Mutating a nanobody against thioredoxin

The target, thioredoxin from Campylobacterota (possibly one domain of the protein): MKKITISLILIVLTLLAHDFGNVPEKKLSQIKKDRPLMVMIGKTHCIWCDSMAPQIKEIKEQYPKTVIYYMNVDKAPLDAINNNISELPVQLFYDKNGKEVARHVGYINKKGLLEYLRKYGVLVE

The starting nanobody binder, numbered sequentially like the target: EVQLVESGGGLVQAGESLRLSCAASGSLSNRALRGWYRQPPGKQREGVAAILSHGPPGYAESVKGRFAISKANAKNTVYLQMNSLRPEDTAVYYCKVLNGRSAYWGQGTQVTVSS

Predicted complex (target, then binder):
Amino acid sequence: MKKITISLILIVLTLLAHDFGNVPEKKLSQIKKDRPLMVMIGKTHCIWCDSMAPQIKEIKEQYPKTVIYYMNVDKAPLDAINNNISELPVQLFYDKNGKEVARHVGYINKKGLLEYLRKYGVLVE
Amino acid sequence: EVQLVESGGGLVQAGESLRLSCAASGSLSNRALRGWYRQPPGKQREGVAAILSHGPPGYAESVKGRFAISKANAKNTVYLQMNSLRPEDTAVYYCKVLNGRSAYWGQGTQVTVSS
């Protein structure tokens, strides 16, 4: 009973944490910014980041040509400080020239995220 | 408000070491990012090293293996140990702290490495 219950809790937590599906993980300094794209920035053990992960996964599955990356600040502290990222989660939006054209700090659900992606020309339908 | 004061710069010979310190006044979040930057003569300021409260530090490729960032949380101080210094490390070194939504910079300390 205890082992089964603990295993189910651990499996659920693992399944919810950082499962961004087909969204590649890269540091901001390693991303080629030659097209409109979004970078989701989070870390391990971030409740709001974990809440967004399945919604971003769904977006990438529904819009596979939309360019989205994930960066974990624990793996990229220099990239984080270079881009003034200290609160999490953050979503950064870039245009085709590599210019950051918008950023959102905090949680945002799938509907709101699609509105940002469309507004800033990142969504490819 | 946070104020940052760098110290430990100076003139050294190539191959020698220096240790920079950056003391912060005021309250810092446990999620504050701390880093070192440098501005070589006639060039733009560039990131050198950064550290969170937890996890491994990050370094620019040009200093990996030679420089080490560390912190003393009880003293609100971040350090940069610079070993095997080269003339191209000559720069004004600045510390930066991100505390919440605010970024703070020190006034800089000169490091000059002669051959």

All structures and outcomes here are computed predictions that no experiment has tested.

1. Q: What do G35Y in the binder's CDR1 and K96I in its CDR3 do?

A: The variant ranks far worse than the baseline, the starting design, and has no reliable pose. K96 hydrogen-bonds to the target's N84 and I81 backbone, which isoleucine's side chain cannot do. Tyrosine also adds bulk where G35 only grazes the target's I81, so either mutation could be responsible.

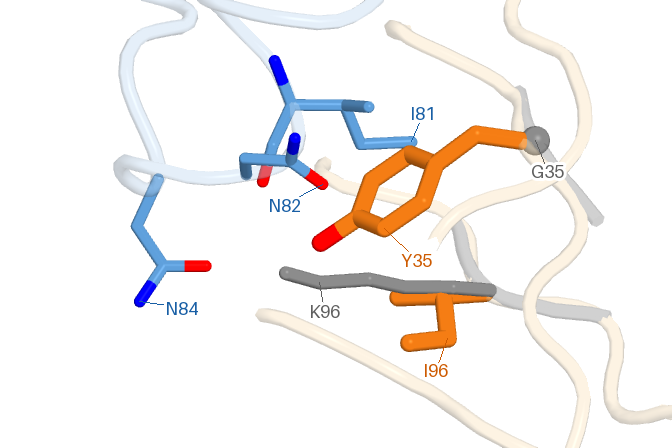
K96I and G35Y laid onto the baseline pose near target I81, N82 and N84, with old side chains gray, new ones orange and target residues blue. These views use one predicted model apiece and draw its polar contacts as dashes; the description keeps to bonds found in a majority of the models.

2. Q: How does G58Y in CDR2 fare with L98I in CDR3?

A: The pair is a large predicted loss, with no dependable placement on the target. G58 lies lightly against target P77 and L78, perhaps leaving little room for a ring. L98 packs against target N84, I85 and S86, a fit that isoleucine's earlier branching might spoil.

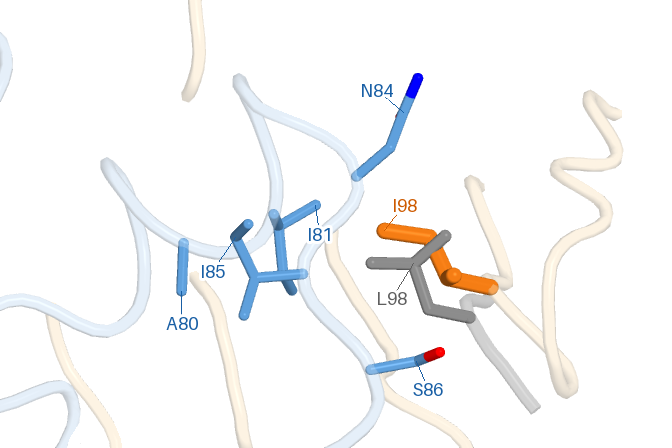
L98I beside target A80, I81, N84, I85 and S86.

3. Q: What happens with G35D and G58S?

A: This is a much poorer predicted binder, and its pose is uncertain. Both glycines skim hydrophobic target residues, G35 at I81 and G58 at P77 and L78. Polar groups may be costly to bury there, though the two effects cannot be separated.

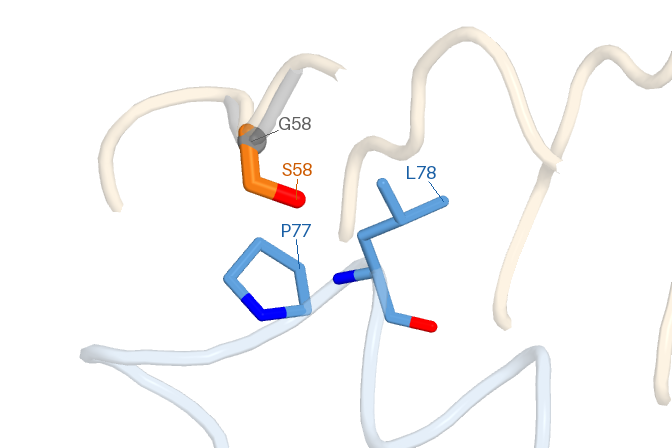
G58S laid onto the baseline pose near target P77 and L78.

4. Q: What about P56K and G58W, both in CDR2?

A: Together they are predicted to diminish binding sharply, and no convincing complex forms. P56 brushes target D74 and P77, so lysine could in principle pair with the aspartate. Any such benefit may be outweighed by losing proline's rigidity or by crowding tryptophan against target P77 and L78.

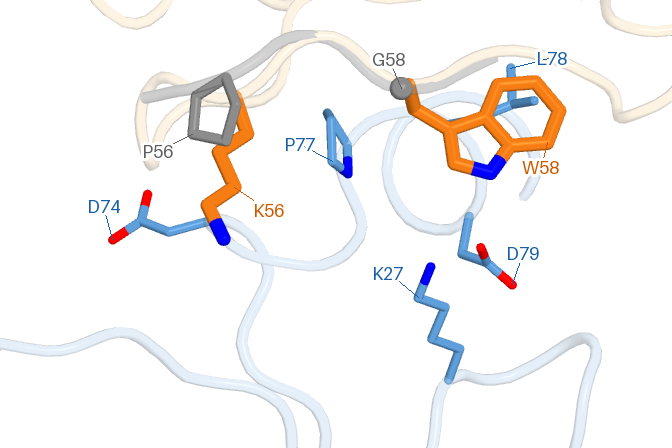
G58W and P56K laid onto the baseline pose near target K27, D74, P77, L78 and D79.

5. Q: How do the CDR2 mutations P56F and Y59W compare?

A: They rank about level with the baseline and are not kept. F56 packs against target D74, where proline made only glancing contact, while W59 grazes target L78 just as tyrosine did. These positions seem to have room for rings, without clearly profiting from them.

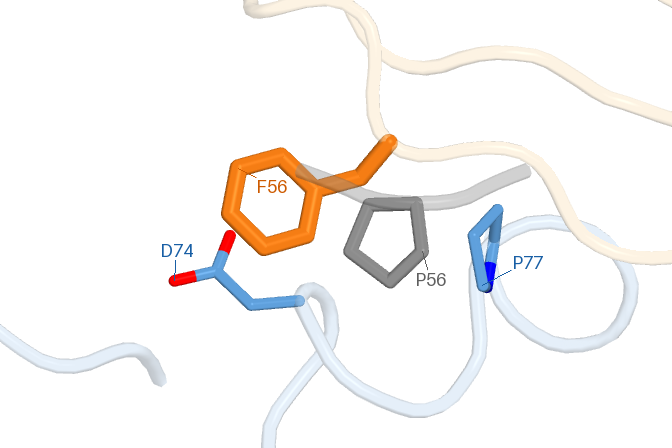
P56F beside target D74 and P77.

6. Q: What does K96V do alone?

A: The variant is expected to be a far weaker binder and finds no trustworthy pose. Lysine packs against target I81 and hydrogen-bonds to both its backbone and target N84. Valine is shorter and has no amine, which suggests that reach and hydrogen bonding matter here. Losing the lysine could by itself account for step 1.

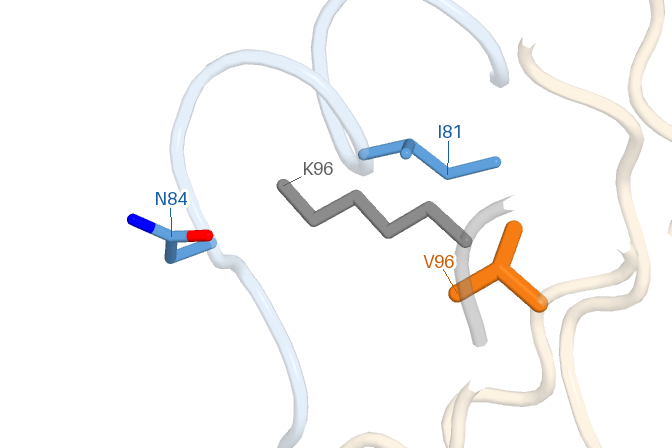
K96V beside target I81 and N84.

7. Q: What follows from A50Y in CDR2 with L98F?

A: The design ranks much worse, and its docking becomes uncertain. The small A50 nestles against target P77, L78 and I81, while L98 lies along target N84 to S86. Both sites are already packed, so either ring may overfill its space.

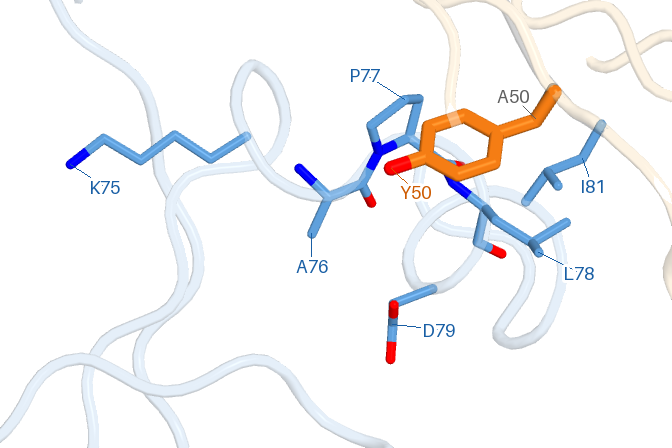
A50Y laid onto the baseline pose near target K75, A76, P77, L78, D79 and I81.

8. Q: What is the effect of L98E?

A: It is a large predicted loss that leaves no credible binding pose. Leucine offers a nonpolar surface to target N84, I85 and S86. Glutamate probably fits that surface less well, and its charge would have to shed water close to the target's acidic E87.

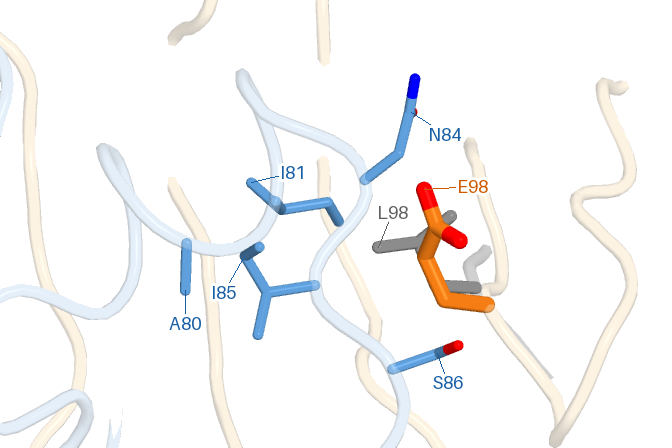
L98E beside target A80, I81, N84, I85 and S86.

9. Q: How does R101L in CDR3 perform?

A: Predicted binding is essentially unchanged, so the baseline stays. Arginine only skims target S86 and E87, and leucine keeps a faint contact with E87. Elsewhere, the binder's framework Y37 gains packing against target I81. The charge at 101 appears dispensable in this design.

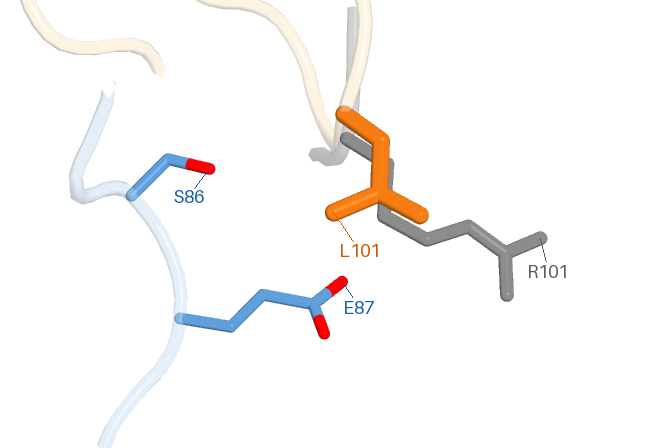
R101L beside target S86 and E87.

10. Q: What do A50I and P56K do together?

A: They make a far poorer predicted binder with an unresolved pose. Isoleucine suits the hydrophobic character of target P77, L78 and I81, but may be too large for alanine's niche. Lysine near target D74 also featured in step 4, so it remains a possible cause.

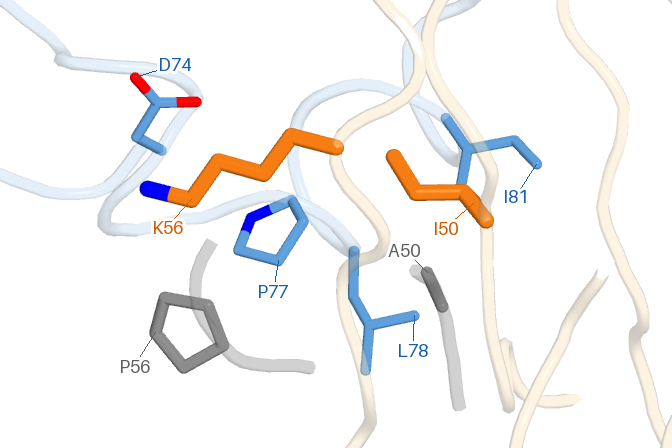
A50I and P56K beside target D74, P77, L78 and I81.

11. Q: What about R31D in CDR1 with G58V?

A: The pair is predicted to diminish binding greatly, and the binder has no well-defined position. R31 makes no lasting target contact, whereas G58 sits next to target P77 and L78. Crowding by valine is plausible, although the charge reversal may contribute.

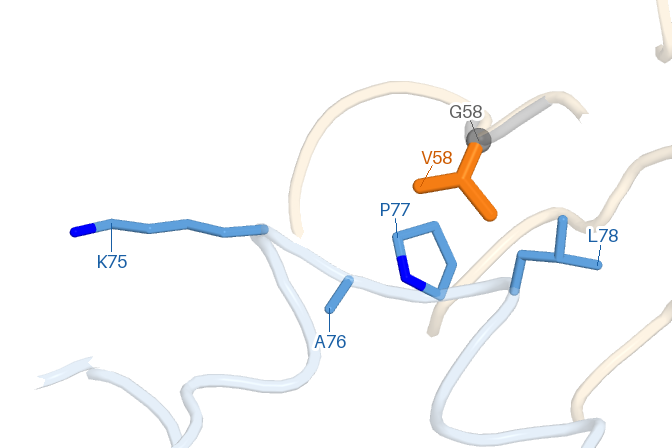
G58V laid onto the baseline pose near target K75, A76, P77 and L78.

12. Q: How does Y59H fare with L98T?

A: The variant ranks far worse. H59 retains tyrosine's slight contact with target L78, but T98 packs only against target N84, giving up I85 and S86. The shorter, more polar threonine is the likelier cause, though this step does not isolate it.

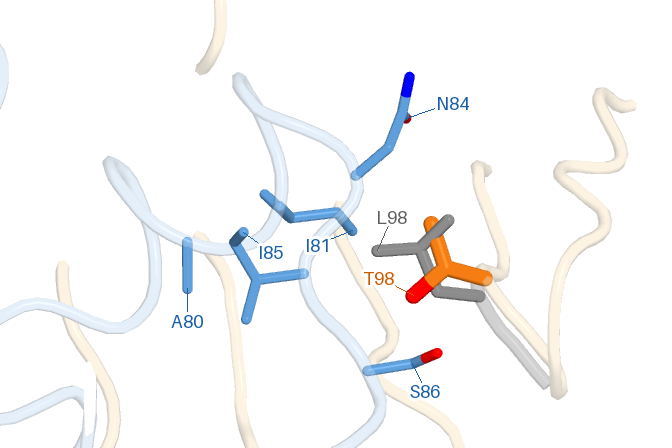
L98T beside target A80, I81, N84, I85 and S86.

13. Q: What does S53G in CDR2 do?

A: It is predicted to boost binding and becomes the new baseline. Neither serine nor glycine makes steady contact with the target. Elsewhere, binder Y37 gains packing against target I81, and binder R31 comes near the like-charged target K43. The same Y37 contact brought no gain in step 9, so the contacts do not explain the result. Glycine may let the loop settle more comfortably.

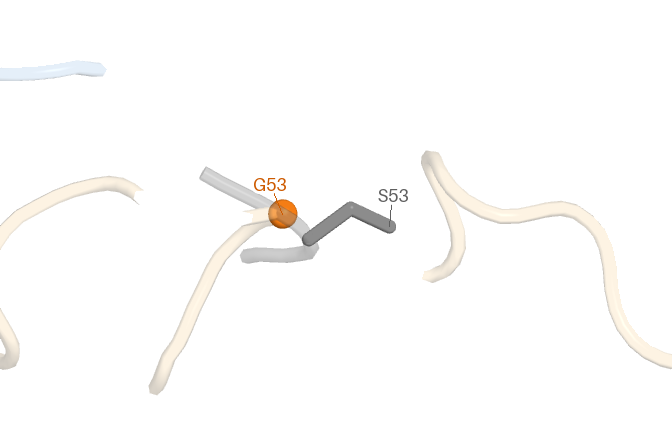
S53G, with no target residue close enough to be drawn.

14. Q: What happens with L98M?

A: This is a poorer predicted binder, and leucine stays. In the new baseline, L98 packs against target I81, N84, I85 and S86. Methionine keeps N84 and S86 but loses both isoleucines, suggesting that leucine's branched shape matters as well as its hydrophobicity.

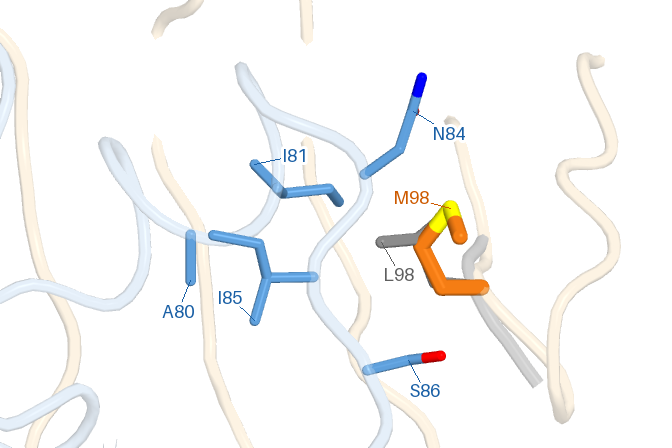
L98M beside target A80, I81, N84, I85 and S86.

15. Q: What do R34S in CDR1 and A103I in CDR3 bring?

A: They give a predicted gain, and both join S53G in the baseline. I103 packs against target N84, which alanine hardly reached, while S34 grazes target I81 as arginine did. The added packing is a plausible reason, but removing the bulky, charged arginine could also help.

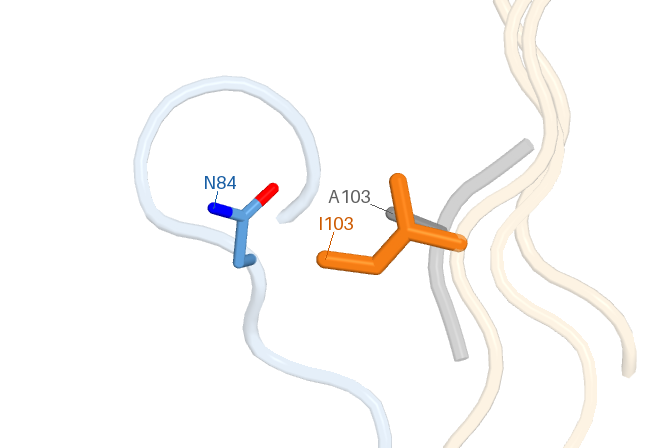
A103I beside target N84.

16. Q: How does P56R combine with K96W?

A: The result is expected to be a much weaker binder, with no reliable pose. Arginine replaces a proline lying lightly against target D74 and P77. Tryptophan cannot readily reproduce lysine's hydrogen bonds to target N84 and the I81 backbone, which makes it the stronger suspect given step 6.

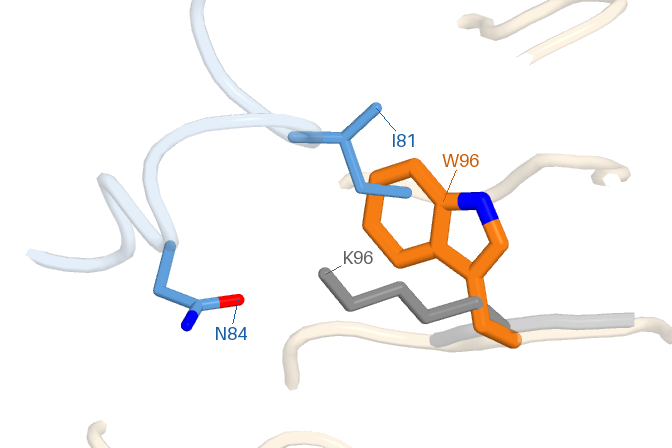
K96W laid onto the baseline pose near target I81 and N84.

17. Q: What is the effect of S34D?

A: It ranks worse, so serine is retained. Both residues only brush target I81, and the variant even gains packing between binder A32 and target S86. The contacts offer no clear explanation, though a charge at 34 may be less welcome than a small neutral group.

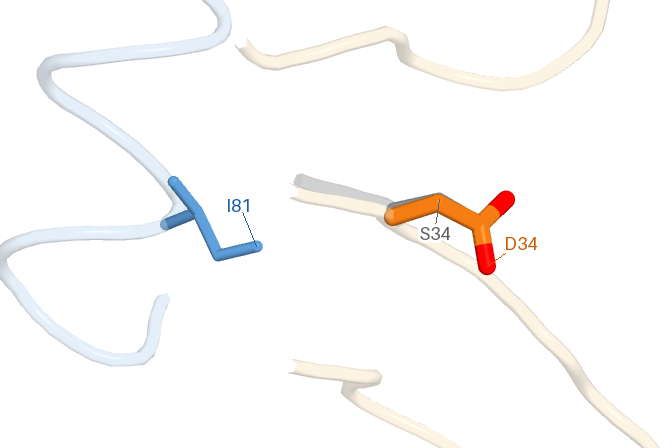
S34D beside target I81.

18. Q: What does G58L do alone?

A: It is a large predicted loss, and the complex no longer has a dependable pose. Glycine's light contact with target P77 and L78 probably reflects a gap too tight for a side chain, or a backbone shape that favors glycine. Either reading fits the losses with tyrosine, serine, tryptophan and valine at this position.

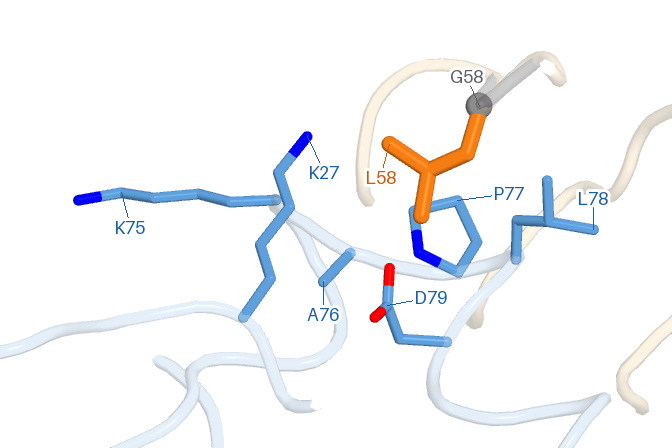
G58L laid onto the baseline pose near target K27, K75, A76, P77, L78 and D79.

The best design carries R34S, S53G and A103I, ranks far better than the start and has a confidently predicted interface: EVQLVESGGGLVQAGESLRLSCAASGSLSNRALSGWYRQPPGKQREGVAAILGHGPPGYAESVKGRFAISKANAKNTVYLQMNSLRPEDTAVYYCKVLNGRSIYWGQGTQVTVSS

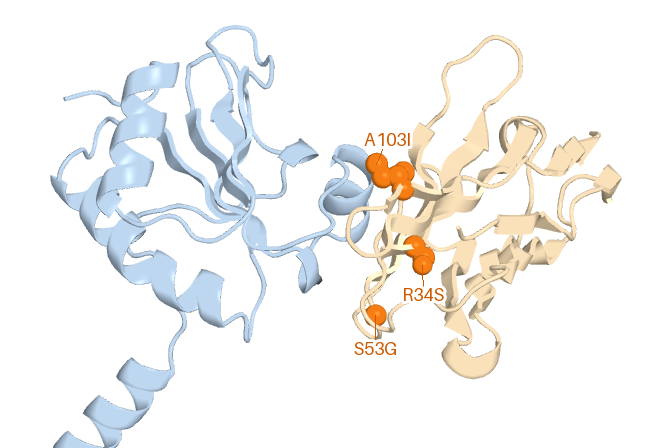
The final complex, with the target pale blue, the binder pale orange and side chains that differ from the start as orange spheres.

What does this target want from a binder? The predictions favor close nonpolar packing on its helical surface, flanked by hydrogen bonds. Binder L33 covers target P77, A80 and I81, the small A50 meets P77, L78 and I81, and L52 rests on V73. Binder Y37 and K96 both pack against target I81 and hydrogen-bond to its backbone, with Y37 also bonding to N82 and K96 to N84.

Along the adjoining target loop, the predictions favor leucine at binder position 98, spanning I81 and N84 to S86, and the backbone of binder G100 hydrogen-bonds to S86. Binder R101 forms a salt bridge with target E87 in the final model, although leucine served equally well in the starting design. Glycine is favored at binder positions 53 and 58, as is the pairing of S34 with I103, which packs against target N84.

The predictions argue against replacing binder K96 with a hydrophobic residue, reshaping or charging L98, adding a side chain at 58, or placing aspartate at 34. Larger residues at 35 and 50 and positive charges at 56 also look risky, though they appear only in paired mutations.